Scientist: The target is a DUF6303 family protein from Streptomyces.

Target sequence: MSRLEGPREFVAQLSVWEGCWRLYVVVLGSAERWPEFSFGRGLVVPSVQERSRALDRLGYVLADGARWEWSEDSEIPDDPGSPVLLIGSVRVCSRTEAAL

Starting binder: NRRERFHEMLRRAERAIREDDDDELAEIARFFESEYKAARESGDPIALFARQVLFYLRYILRKRQ

Predicted structure:
């Protein structure tokens, strides 16, 4: 990562917890609470537009050229018998820095 | 003192990411995996945060392969 070019980028992720999709922005310097938006209950994946609106409410926009990526994990790590979890990930920037 | 331990491990993760130290990142991911499993079993609400950190570290490690 170039520290002297463009706005600082973060990673936002999206996964189901207790029946709701949760979108959060990873901020490693903050060990107490990361910006997070919980969608309504249900297992239907939020649309790209719904995710962007949620990010905007948290103060973030997609980084230039970024696309949502999906990966698999299991509900209980390293337990192939446990349910599959889908995790969405995307690069984002602070809305304030992106407008500069 | 779980909160202090989490803060320390997150600082180590940030440094390991900056320095491209994948062995250290994998070790830290195993720490949060263990913490997530324990918190989930005991019903501790920190389970969600531990899982979120774990999934981020795994994402970073995958991107480097």
């Amino acid at each position: 990562m170039s520290r002297l070019e463009g706005p600082r980028e973060f990673v936002a992720q999206l996964s189901v917890w207790e029946g709701c999709w949760r979108l959060y922005v990873v901020v490693l310097g903050s060990a107490e609470r990361w910006p997070e938006f919980s969608f309504g209950r249900g297992l239907v994946v939020p649309s790209v537009q719904e995710r962007s609106r949620a990010l905007d409410r948290l103060g973030y926009v997609l980084a230039d050229g970024a696309r949502w990526e999906w990966s698999e994990d299991s509900e209980i790590p390293d337990d192939p018998g446990s349910p599959v979890l889908l995790i969405g990930s995307v690069r984002v920037c602070s809305r304030t820095e992106a407008a500069l | 003192n779980r909160r202090e331990r989490f803060h320390e491990m997150l600082r180590r993760a940030e440094r390991a990411i900056r320095e491209d130290d994948d062995d250290e990142l994998a070790e830290i991911a195993r720490f949060f995996e263990s913490e997530y499993k324990a918190a989930r079993e005991s019903g501790d609400p920190i389970a969600l945060f531990a899982r979120q950190v774990l999934f981020y570290l795994r994402y970073i490690l995958r991107k480097r392969q």

Every structure and binding effect here is computed rather than measured.

Assuming a mutant were built with tyrosine in place of the binder's Glu14 and phenylalanine in place of Gln52, would it beat the starting design?

Colleague: Probably not; it is predicted to fall short. Tyr14 rests on the target's Leu28, as the glutamate does. Phe52 still lies against the target's Tyr24 and Trp34, but cannot make glutamine's hydrogen bond to Glu36, which may explain the decline. The starting design remains the current lead.

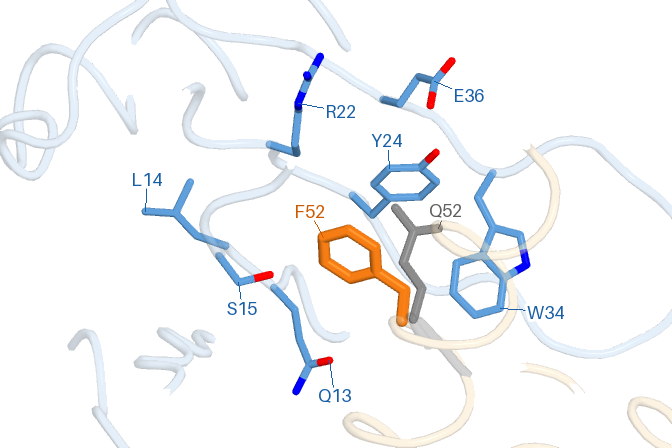
Phenylalanine in place of Gln52 near Tyr24, Trp34 and Glu36, with the old side chain gray, the new one orange and target residues blue. Only one of the repeated predictions is pictured each time, with dashes for its possible hydrogen bonds; the text follows the consensus of the predictions, so the two can differ.

Scientist: Is glycine in place of Gln52, with serine in place of Tyr59, an upgrade?

Colleague: No, it's a large predicted downgrade. Gly52 trades all of glutamine's contacts for a backbone hydrogen bond to the target's Gln13. Ser59 loses tyrosine's hold on the target's Val11 and Ser89. Both mutations probably leave gaps between the binder's third helix and the target's strands.

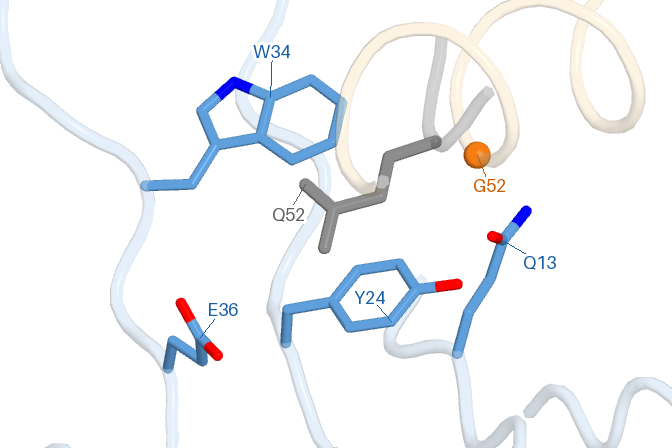
Glycine in place of Gln52, with the target's Gln13, Tyr24, Trp34 and Glu36.

Scientist: If we introduced glycine in place of both Ala47 and Tyr59, should we expect improvement?

Colleague: No, expect a decline. Gly47 hardly reaches the target's Trp17, where alanine sits, and Gly59 gives up the target's Val11 and Ser89. Glycine also tends to loosen helices, so either mutation could contribute.

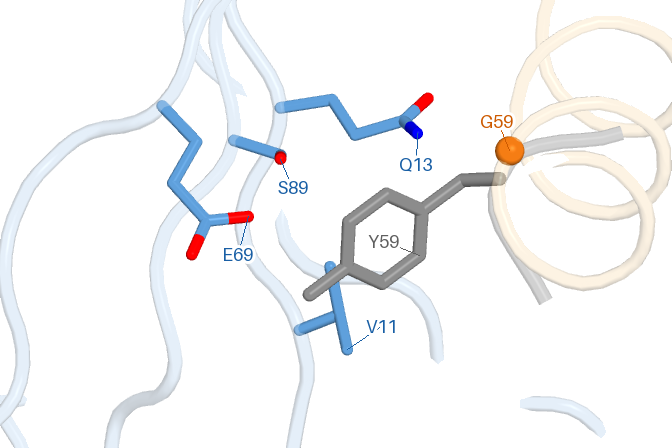
Glycine in place of Tyr59, with the target's Val11, Glu69 and Ser89.

Scientist: Would glutamate in place of Leu10 and lysine in place of Glu33 beat the current lead?

Colleague: Most likely, yes, by the prediction. Leu10, in the first helix, leans on the target's Ala31. Glu10 instead lies against the target's Leu28 and Gly29, hydrogen bonding to the Gly29 backbone and to Trp34. In the second helix, Lys33 stays on the target's Pro77 and turns a like-charge encounter with Asp78 into a salt bridge. Either could drive the gain, and both carry forward in the current lead.

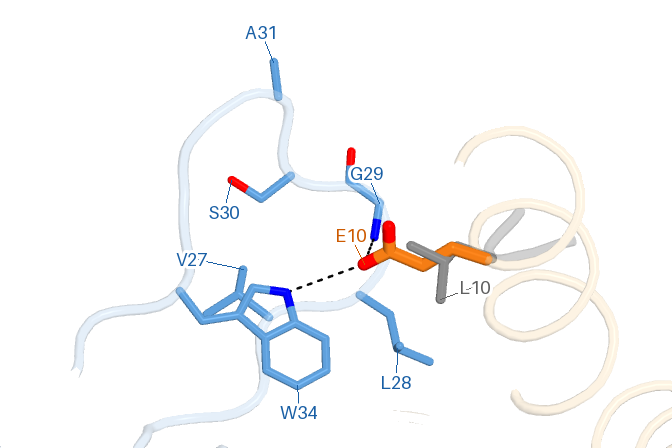
Glutamate in place of Leu10, with the target's Leu28, Gly29, Ala31 and Trp34.

Scientist: Is phenylalanine in place of His7, with tryptophan in place of Phe49, an upgrade?

Colleague: Yes, it's a predicted upgrade. His7 only grazes the target's Ser30, whereas Phe7 settles on Ala31 and Glu32. Position 49 switches from the target's Trp34 to its Arg33, and the binder's Glu10 now nestles against Trp34. Better coverage of this loop may be the reason. Both mutations join the current lead.

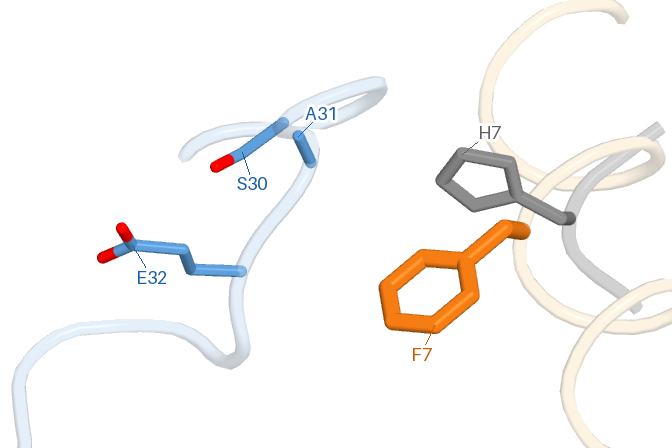
Phenylalanine in place of His7, with the target's Ser30, Ala31 and Glu32.

Scientist: With arginine in place of Tyr36 and glutamate in place of Leu48, should the binder improve?

Colleague: No, expect a decline. Tyr36 touches the target's Trp17 and Pro77 and hydrogen bonds to the Glu75 backbone. Arginine exchanges all that for a salt bridge to the target's Asp73. Glu48 keeps the target's Trp17 but loses Arg22. The new bridge apparently cannot repay the lost packing.

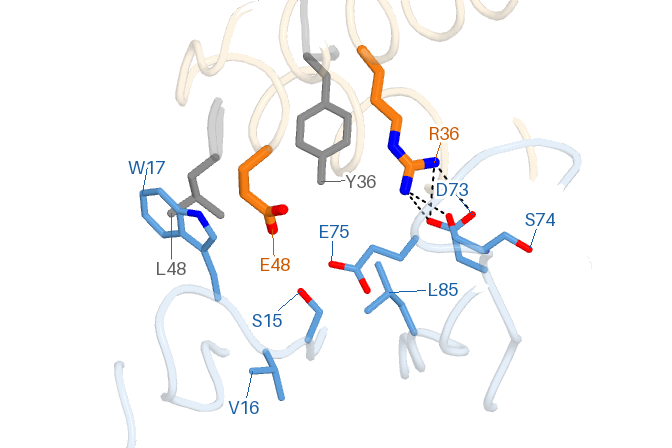
Arginine in place of Tyr36 and glutamate in place of Leu48, with the target's Trp17, Asp73 and Glu75.

Scientist: Would a mutant with isoleucine in place of Ala13 and lysine in place of Arg62 outdo the current lead?

Colleague: Probably not; they're predicted to be even. Ile13 makes fuller contact with the target's Leu28, but the binder's Glu10 and Arg11 let go of the target's Gly29, perhaps cancelling the benefit. Lys62 finds no steady partner, though Arg62 only skims the target's Asp73 anyway.

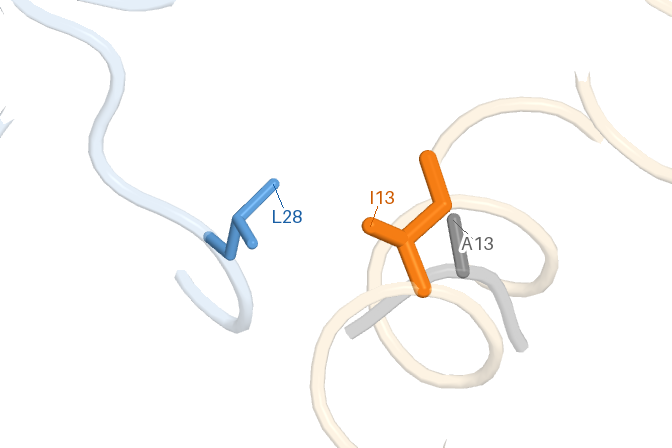
Isoleucine in place of Ala13, beside the target's Leu28.

Scientist: Is tyrosine in place of Gln52, with histidine in place of Lys63, an upgrade?

Colleague: No, it's a predicted downgrade. Tyr52 keeps the target's Tyr24, Trp34 and Glu36, but drops the hydrogen bond that glutamine makes to Arg33 in the current lead. The binder's Glu10 also loses Trp34, so the ring may crowd the site. His63 reduces a salt bridge with the target's Glu69 to a hydrogen bond, another possible cost.

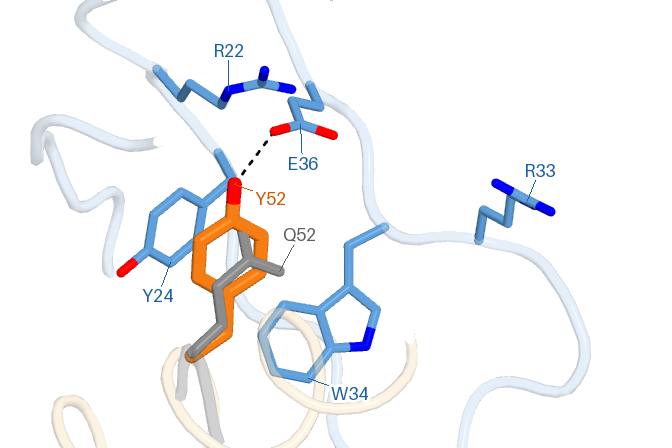
Tyrosine in place of Gln52, with the target's Tyr24, Arg33, Trp34 and Glu36.

Scientist: If we introduced glutamate in place of Phe7 and tyrosine in place of Arg51, should we expect better binding?

Colleague: No, expect no meaningful change. Glu7 leaves the target's Ala31 and Glu32. Tyr51 loses arginine's salt bridge to the target's Glu75, but still touches Trp17 and Leu85 and hydrogen bonds to Ser15 and the Val16 backbone. Neither Phe7's ring nor that bridge looks essential.

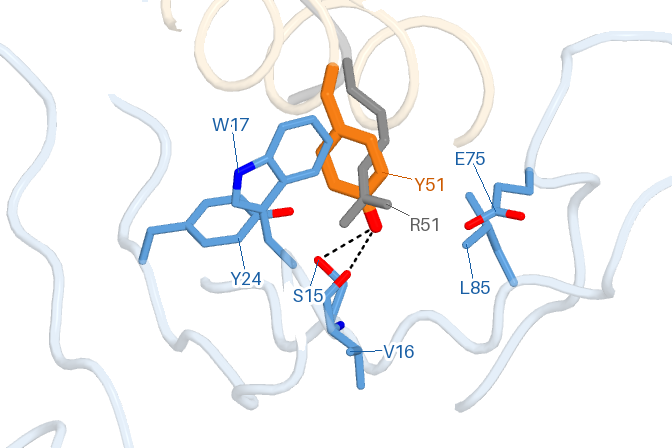
Tyrosine in place of Arg51, with the target's Ser15, Val16, Trp17, Glu75 and Leu85.

Scientist: Would phenylalanine in place of Leu54 and isoleucine in place of Phe55 beat the current lead?

Colleague: Probably not; the prediction has them level. Position 54 still meets the target's Pro77. Ile55 loses the target's Asp73 but keeps Leu85 and Ile87, suggesting that hydrophobic contact matters more here than a ring.

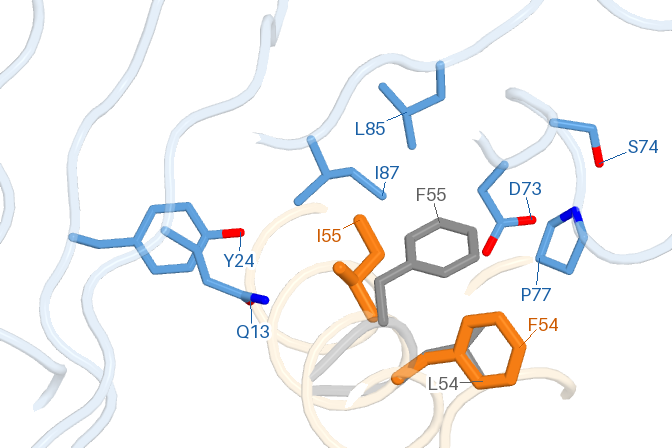
Phenylalanine in place of Leu54 and isoleucine in place of Phe55, with the target's Pro77, Leu85 and Ile87.

Scientist: Is methionine in place of Ala13, with valine in place of Arg51, an upgrade?

Colleague: No, it's predicted to be a sideways move. Met13 reaches the target's Leu28, while Val51 keeps only the target's Trp17, shedding arginine's polar bonds. The binder's Phe55 picks up the target's Gln13 and Ser15, which might compensate, but the contacts don't fully explain the tie.

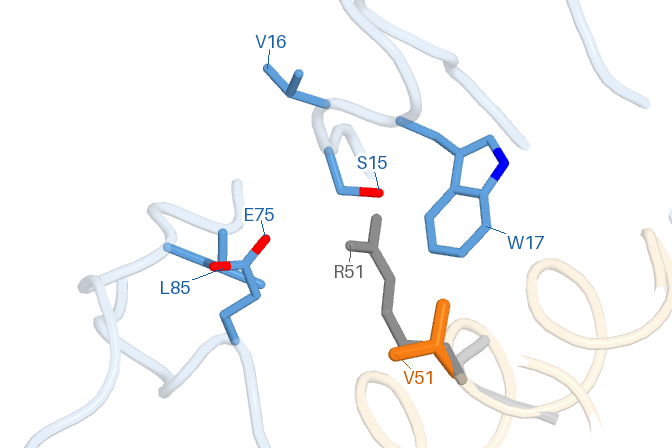
Valine in place of Arg51, with the target's Ser15, Trp17, Glu75 and Leu85.

Scientist: Should we expect improvement from isoleucine in place of Phe7 and leucine in place of Glu10?

Colleague: No, expect a decline. Ile7 keeps the target's Ala31 but not Glu32. Leu10 still touches the target's Trp34, but forfeits the Leu28 contact, glutamate's hydrogen bonds and its salt bridge to Arg33 in the current lead. Since losing Phe7 is tolerated in another mutant, position 10 is the likelier cause.

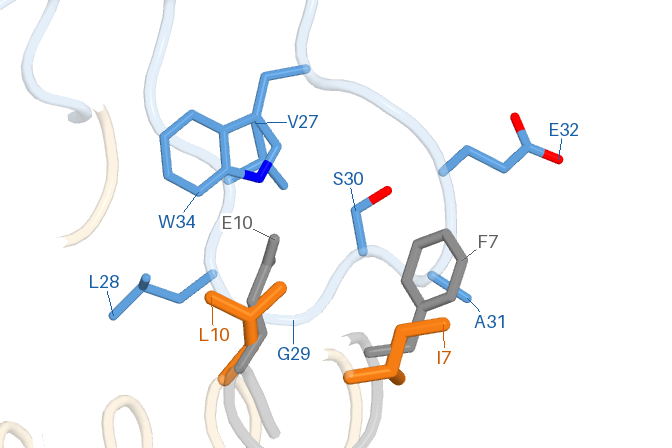
Isoleucine in place of Phe7 and leucine in place of Glu10, with the target's Leu28, Gly29, Ala31, Glu32 and Trp34.

Scientist: Assuming it were built, would a mutant with leucine in place of Glu10 and glutamate in place of Lys33 come out ahead?

Colleague: Probably not; it is predicted to fall far short. Both positions revert to their starting residues. Leu10 only brushes the target's Leu28 and Trp34, and Glu33 again puts negative charge beside the target's Asp78. The binder plausibly loses its grip on both loops.

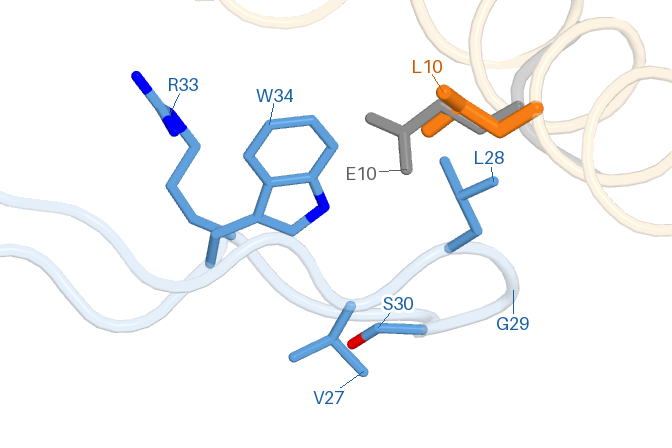
Leucine in place of Glu10, with the target's Leu28, Gly29, Arg33 and Trp34.

Scientist: Is alanine in place of Glu10, with arginine in place of Ala13, an upgrade?

Colleague: No, it's a large predicted downgrade. Ala10 has no lasting contact, and Arg13 merely skims the target's Leu28, Gly29 and Trp34. The binder's Glu14 gains a hydrogen bond to the target's Gly29 backbone, but that seems a poor substitute for Glu10's network.

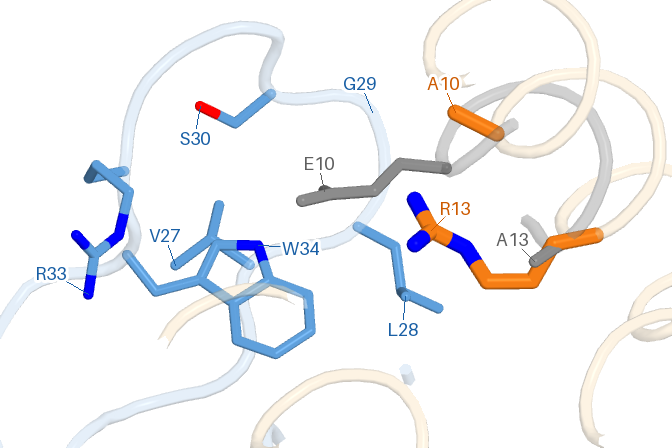
Alanine in place of Glu10 and arginine in place of Ala13, with the target's Leu28, Gly29, Arg33 and Trp34.

Scientist: If we introduced phenylalanine in place of Lys33 and glutamate in place of Trp49, should the binder improve?

Colleague: No, expect a decline. Phe33 lies on the target's Pro77 and Asp78 but cannot form a salt bridge. Glu49 loses the target's Arg33 despite their opposite charges, and the binder's Glu10 parts from Trp34. Either mutation could be responsible.

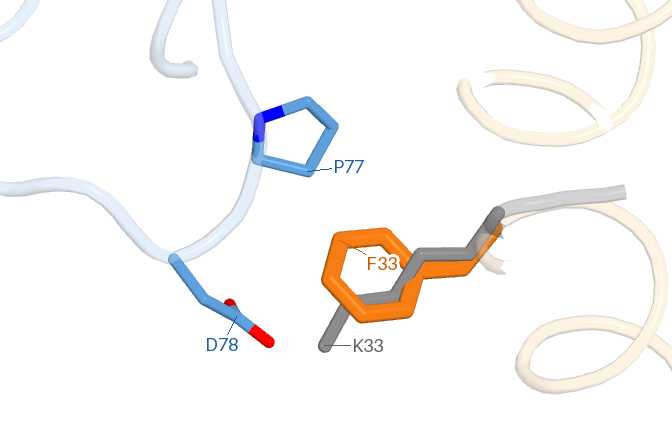
Phenylalanine in place of Lys33, with the target's Pro77 and Asp78.

Scientist: Would arginine in place of Lys33 and proline in place of Arg40 beat the current lead?

Colleague: Probably not; it is predicted to trail. The binder's Arg33 preserves the contact with the target's Pro77 and the bridge to Asp78, so suspicion falls on Pro40. It loses arginine's salt bridge and backbone hydrogen bond to the target's Glu75, and may distort the second helix.

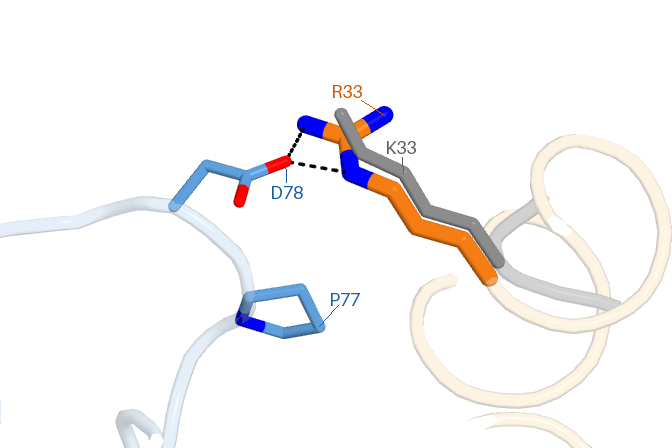
Arginine in place of Lys33, with the target's Pro77 and Asp78.

Scientist: Is glutamate in place of Phe7, with lysine in place of Leu48, an upgrade?

Colleague: No, it's another predicted tie. Glu7 again has no steady partner. Lys48 keeps leucine's contact with the target's Trp17 and gains a salt bridge to Glu36, but sits near the positive Arg22. Attraction and repulsion may roughly cancel.

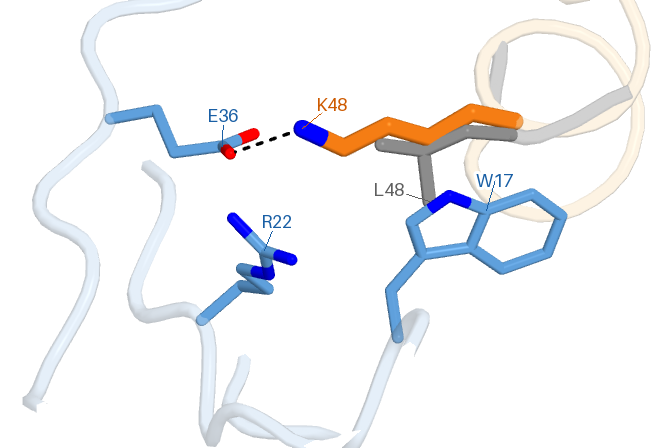
Lysine in place of Leu48, with the target's Trp17, Arg22 and Glu36.

Scientist: Which design is best overall?

Colleague: The current lead, carrying Phe7, Glu10, Lys33 and Trp49. It is predicted to bind better than the starting design, with a confidently modelled interface.

Final binder: NRRERFFEMERRAERAIREDDDDELAEIARFFKSEYKAARESGDPIALWARQVLFYLRYILRKRQ

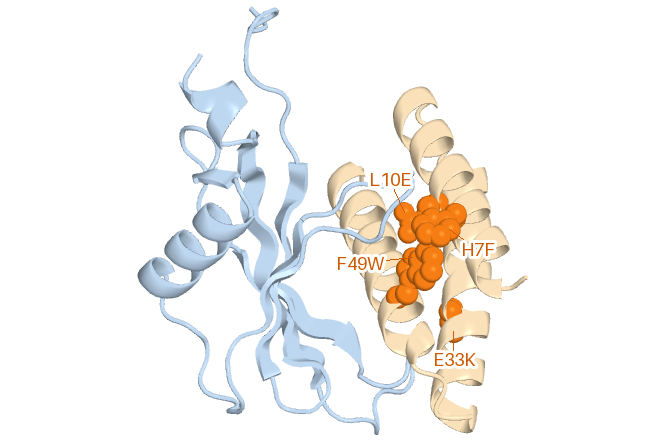
The final complex, with the target pale blue, the binder pale orange and side chains that differ from the start as orange spheres.

Scientist: So what does this target want from a binder?

Colleague: These mutations all come in pairs, so single positions are judged by inference. The predictions favor glutamate at binder position 10, bonding to the target's Gly29, Arg33 and Trp34, and a positive residue at binder position 33, facing Asp78. They also favor the binder's Tyr36 across Trp17 and Pro77, and Arg40 against Glu75.

On the third helix, they favor Trp49 against the target's Arg33, Gln52 bonding to Glu36, hydrophobic side chains at 54 and 55, and Tyr59 over Val11 and Ser89. Binder positions 7, 51 and 62 look more forgiving, while extra hydrophobic bulk at 13 brings no evident gain.

The predictions argue against leucine or alanine at binder position 10, negative charge beside the target's Asp78, rings at 52, small residues at 52 or 59, and proline at 40.